# A minibinder against a Nocardioides pyridoxamine 5'-phosphate oxidase family protein

The target is a pyridoxamine 5'-phosphate oxidase family protein from Nocardioides, possibly one domain of it.

Target sequence: MDPEQDVDTHPDRSPRRLTDLAPDDCWALLEGAVVGRVAWCGPDGPHVVPVNLAVSQRQVWFRTAAYSPLLGHCRAGAPVAIEADHLDVAHRSGWSVVVTGTAEAVDGAEVPEAARLLDTWAPGSRSGHVRVLAHLVTGRRLTQPTPRLPTTEENP

Starting binder: MSDKELEKLLREGLKFIEENQNNPDADQDVLEAILKVLYEAEDSKDPEVQKLRSKALILFRSR

Modelled complex:
Amino acid sequence: MDPEQDVDTHPDRSPRRLTDLAPDDCWALLEGAVVGRVAWCGPDGPHVVPVNLAVSQRQVWFRTAAYSPLLGHCRAGAPVAIEADHLDVAHRSGWSVVVTGTAEAVDGAEVPEAARLLDTWAPGSRSGHVRVLAHLVTGRRLTQPTPRLPTTEENP
Amino acid sequence: MSDKELEKLLREGLKFIEENQNNPDADQDVLEAILKVLYEAEDSKDPEVQKLRSKALILFRSR
């Protein structure tokens, strides 16, 4: 009989475990992310927009409209941050990853296959490809606590 | 990780993705483990590993 698993249907509100992700884990998670956000600083404060993401060789790629303020910012080679996440609201768990780096607009001939997958998702639009050269990648994971097993060696 | 181990894990991961293409309740820990294999496989020189990796990544991202 396992009554705890069968009886308690209330949401688990126990404190979640928050851990830092190693850089390789961050990159792996980013590669599976389809949507993220690009953040940058303009003269009137911070800006954030959603973008479709692709990752290749620890570079983040996205597309943005040809006349957008974001593409102009990226042509200037200015700093950006990229954020992606997956959140499971029901289980109060998930992860987030932030890449900070320098954005660069890239002509289509130099765009890797991973970023060309973005083209199949935005048919017919004129847009520029942007790559972000990462200077720092950080990430966090929020998980349910693992059940503690009893032990006889608390104070070795 | 050897190319033989990568190929085995990629085949298993691809099968899981295909079986769960339309399953919103698919085990997220398994999906993340697959992503780690995809990440590790990026630099492999084995053509079969690269074929499996590309297919799995496309299907993963189209879920």

Nothing here has been measured: all structures and effects on binding are computed predictions.

## Binder position 61 and the target backbone

The first candidate changes R to E at position 61, in the binder's third helix, and is predicted to impair binding severely. The arginine hydrogen-bonds to the backbone of target E31, A33 and L53 and rests against V34. Glutamate cannot donate such bonds, and the model finds no reliable placement for the binder.

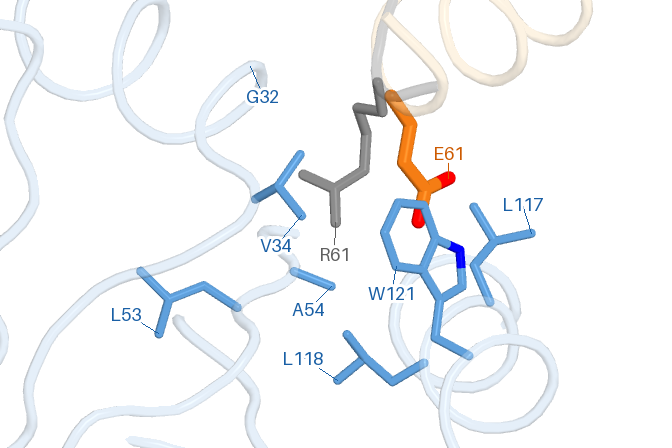
R to E at position 61, overlaid on the earlier pose near target V34 and L53, with the old side chain gray, the new one orange and target residues blue. These views use one predicted model apiece and draw its polar contacts as dashes; the text counts only contacts that most of the models share.

Changing R to F at position 61 is also predicted to diminish binding sharply, leaving the pose uncertain. A ring could plausibly cover target V34, but it offers the backbone no hydrogen bonds.

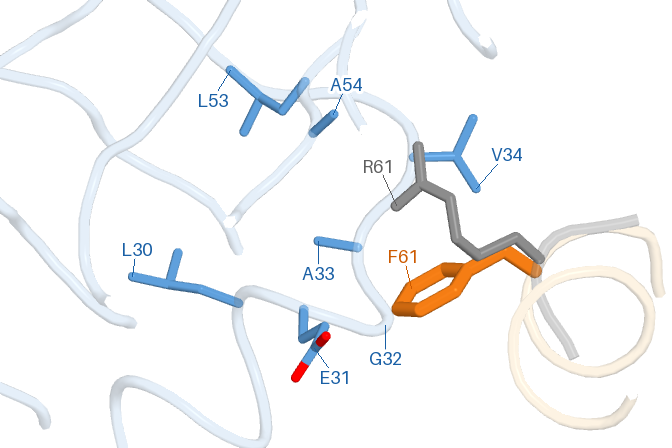
R to F at position 61, overlaid on the earlier pose near target A33, V34 and L53.

With R to N at position 61, predicted binding is again greatly impaired and no pose is trustworthy. Asparagine can donate hydrogen bonds, but is probably too short to span the backbone groups that arginine reaches. The starting design remains the current lead.

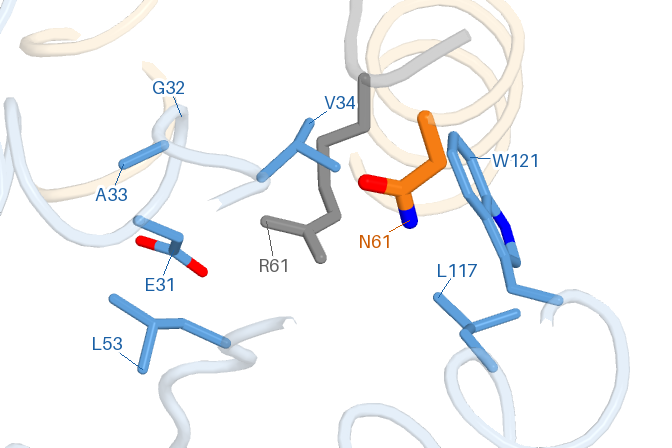
R to N at position 61, overlaid on the earlier pose near target E31, A33 and L53.

## The binder's second helix

Mutating L to I at position 35 is predicted to impair binding heavily. The leucine lies against A28, L29 and G32 on a target helix. Isoleucine is just as hydrophobic but branches nearer the backbone, which may spoil a close fit; without a dependable pose, that remains a guess.

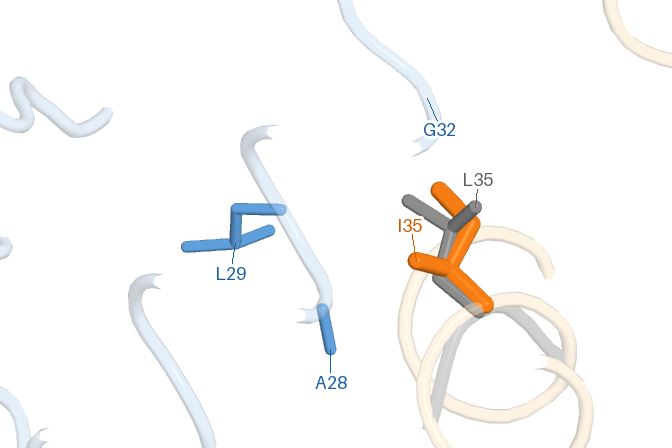
L to I at position 35, overlaid on the earlier pose near target A28, L29 and G32.

The next candidate, Y to K at position 39, is predicted to diminish binding drastically and cannot be placed with confidence. The tyrosine lies across target D24, W27 and A28 and hydrogen-bonds to D24 and R58. Lysine might pair with D24, but it lacks the broad ring.

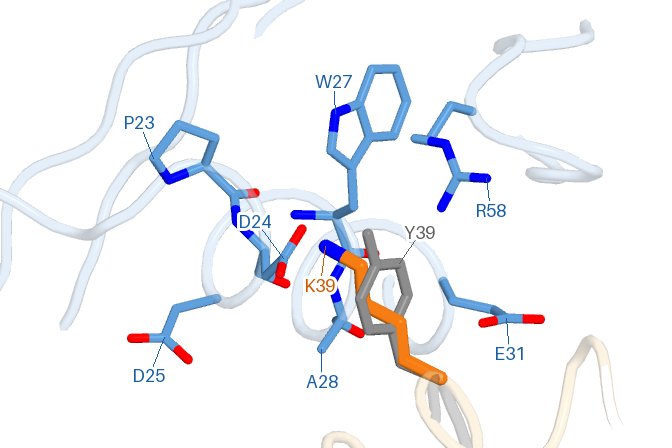
Y to K at position 39, overlaid on the earlier pose near target D24, W27 and R58.

For E to K at position 32, the prediction is severely impaired binding. The glutamate touches target L29 and forms a salt bridge with R141. No reliable pose emerges, but a positive charge beside that arginine would likely be repelled.

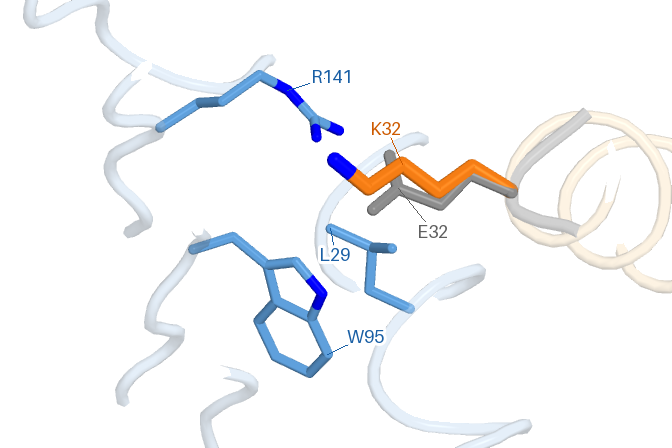
E to K at position 32, overlaid on the earlier pose near target L29 and R141.

Replacing Y with Q at position 39 is predicted to impair binding greatly, again with an uncertain pose. Glutamine can both donate and accept hydrogen bonds, so polarity alone seems a poor substitute for the ring's contact with target W27 and A28.

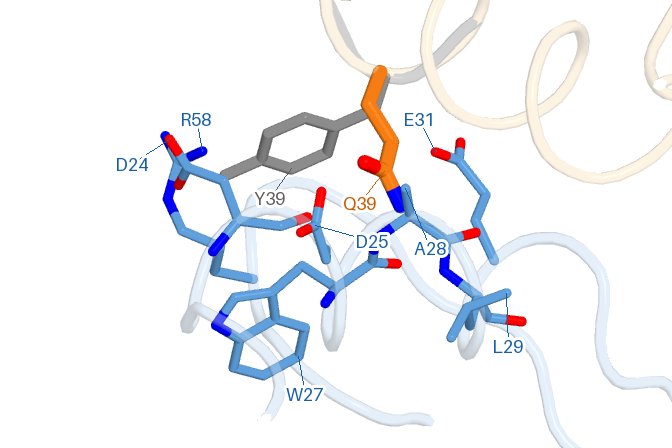
Y to Q at position 39, overlaid on the earlier pose near target D24, W27 and A28.

A change of E to V at position 32 is predicted to boost binding. Valine gives up the salt bridge and packs against both target L29 and R141. Binder D29 now pairs with R141, binder Q28 hydrogen-bonds to target H86, and binder K36 settles against target D25. The site apparently suits a compact hydrophobic residue when a neighbor can meet the charge. This candidate becomes the current lead.

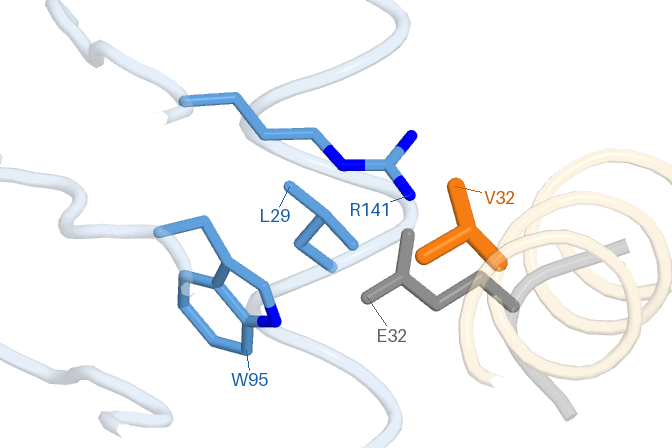
E to V at position 32, with target L29, W95 and R141.

On that background, Y to R at position 39 is predicted to diminish binding steeply. Arginine still touches target W27 and A28, but loses tyrosine's hydrogen bonds and brings a positive charge close to target R58. Binder E42 and D43 also lose their hold on target Q57. Taken with lysine and glutamine, this suggests that flexible polar side chains cannot replace the ring.

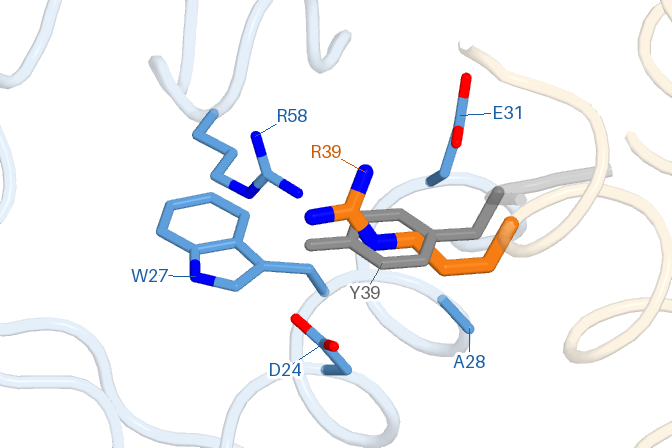
Y to R at position 39, with target D24, W27, A28 and R58.

## The surface around target G32

Predicted binding is impaired by F to M at position 60, in the binder's third helix. Phenylalanine covers target G32, where the absence of a side chain lets a flat ring approach closely. Methionine makes no lasting contact, binder L35 slips off G32, and binder R61 loses its bond to the target's E31 backbone. The ring may therefore help seat its neighbors.

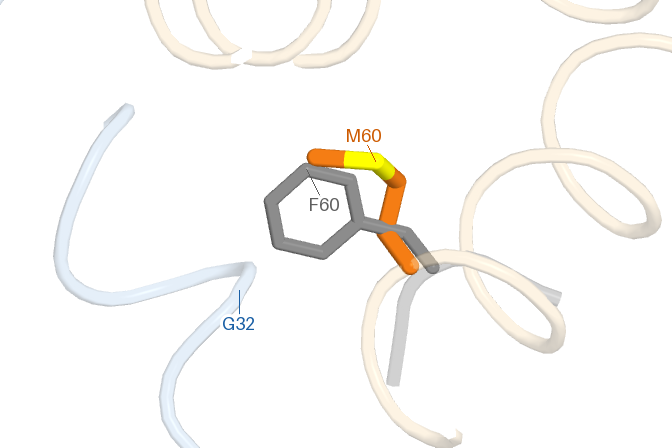
F to M at position 60, with target G32.

Tried again with valine at binder position 32, R to E at position 61 is still predicted to impair binding severely. In the current lead, the arginine touches target G32 as well as V34 and makes its three backbone bonds. With glutamate, the pose is once more unresolved.

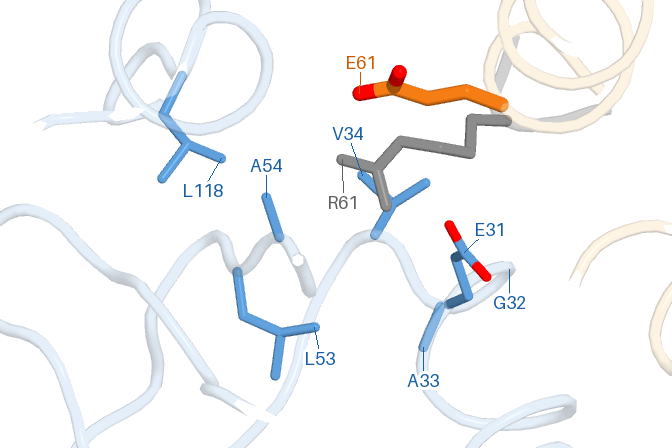
R to E at position 61, overlaid on the current lead's pose near target G32, V34 and L53.

Likewise, R to N at position 61 is predicted to diminish binding sharply in this background, with no credible pose. The gain at binder position 32 evidently cannot make up for losing arginine's reach and backbone bonds.

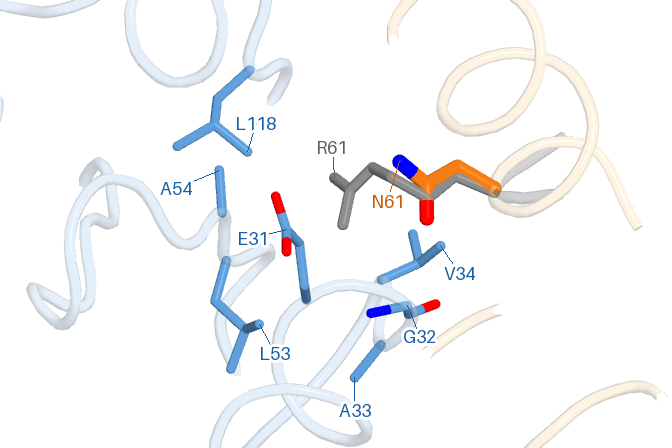
R to N at position 61, overlaid on the current lead's pose near target E31, A33 and L53.

## The target's polar side chains

Swapping K to R at position 36, in the binder's second helix, is predicted to improve binding. Lysine pairs with target D25 alone, whereas arginine forms salt bridges with both D24 and D25, probably because its broad charged tip can serve two carboxylates. The mutation joins V32 in the current lead.

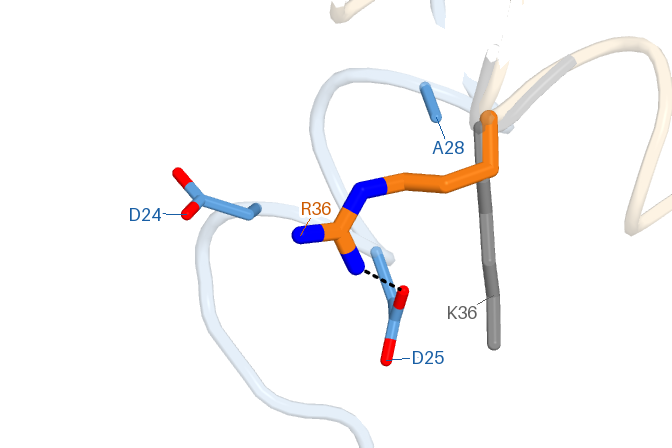
K to R at position 36, with target D24, D25 and A28.

The mutation D to S at position 43, in the loop after the binder's second helix, is predicted to diminish binding. Aspartate hydrogen-bonds to target Q57, while serine, perhaps too short, keeps no regular contact with the target.

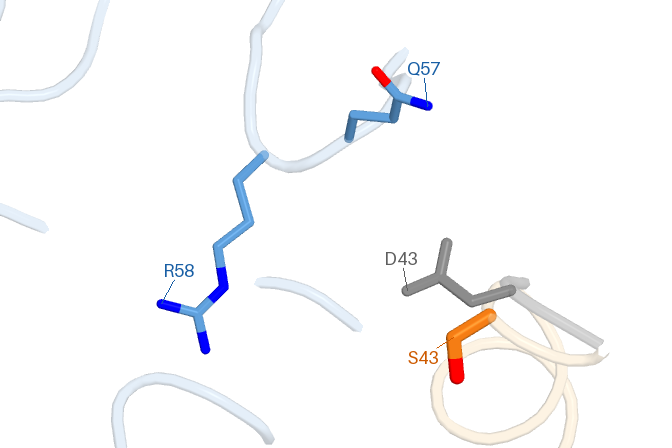
D to S at position 43, with target Q57 and R58.

Binding is predicted to be greatly impaired by R to Q at position 53, in the binder's third helix. The arginine forms a salt bridge with target E31, which also lies near the negative charge of binder E42. Neutral glutamine would leave that repulsion less well offset, though the pose is too uncertain to confirm this.

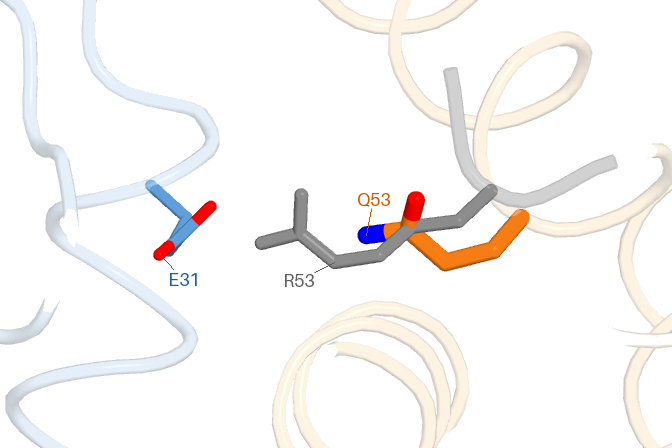
R to Q at position 53, overlaid on the current lead's pose near target E31.

Substituting Q to R at position 28, in the binder's second helix, leaves predicted binding essentially unchanged. In the current lead, the glutamine only grazes target H86 and R141. Arginine rests on H86, but binder V32 loses contact with R141, so gain and loss may cancel. Glutamine stays.

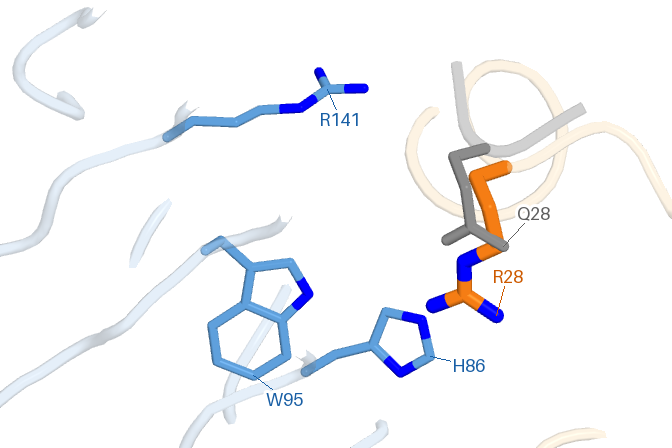
Q to R at position 28, with target H86, W95 and R141.

Changing L to K at position 57, in the binder's third helix, is predicted to boost binding. Leucine merely leans on target E31; lysine forms a salt bridge with it and hydrogen-bonds to the backbone of target V55, a seemingly better match for this polar spot. Binder L35 shifts from target A28 to E31, binder R36 picks up contact with A28, and binder R61 releases the E31 backbone. This candidate becomes the current lead.

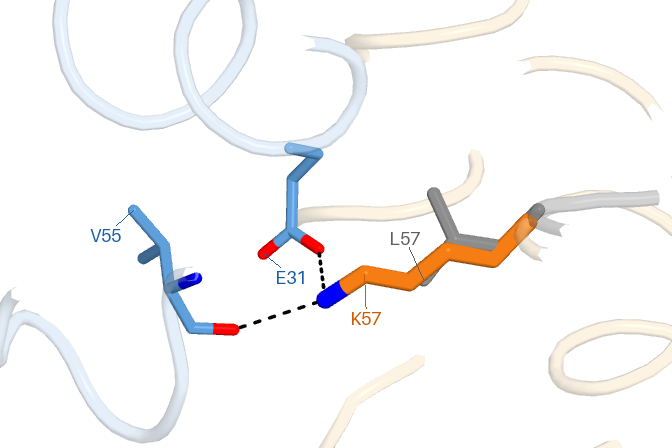
L to K at position 57, with target E31 and V55.

## What this target wants

The best design carries E to V at position 32, K to R at position 36 and L to K at position 57. Its interface is modelled with confidence, and it is predicted to bind far better than the starting design.

Final binder: MSDKELEKLLREGLKFIEENQNNPDADQDVLVAILRVLYEAEDSKDPEVQKLRSKAKILFRSR

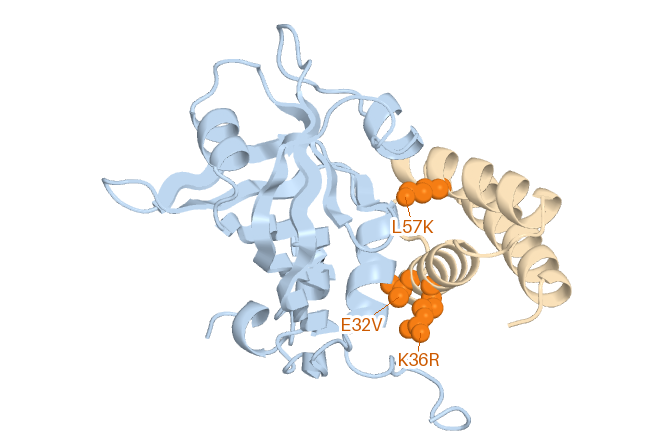
The final complex, with the target pale blue, the binder pale orange and the mutated side chains as orange spheres.

The predictions favor close packing along the target helix from D24 to G32. On the binder, that means leucine at 35, tyrosine at 39 against target W27 and A28, phenylalanine at 60 over target G32, and valine at 32 against target L29 and R141.

Around that core, they favor complementary polar groups. Binder R53 and K57 meet target E31, and binder R36 pairs with target D25, although its bridge to D24 is absent from the final model. Binder D29 meets target R141, and binder D43 holds target Q57. Position 61 calls for arginine, which reaches the backbone of target A33 and L53. Position 28 accepts either glutamine or arginine.

The predictions argue against positive charge at binder position 32 or 39, giving up either aromatic ring, isoleucine at 35, serine at 43, and replacing the arginine at 53 or 61.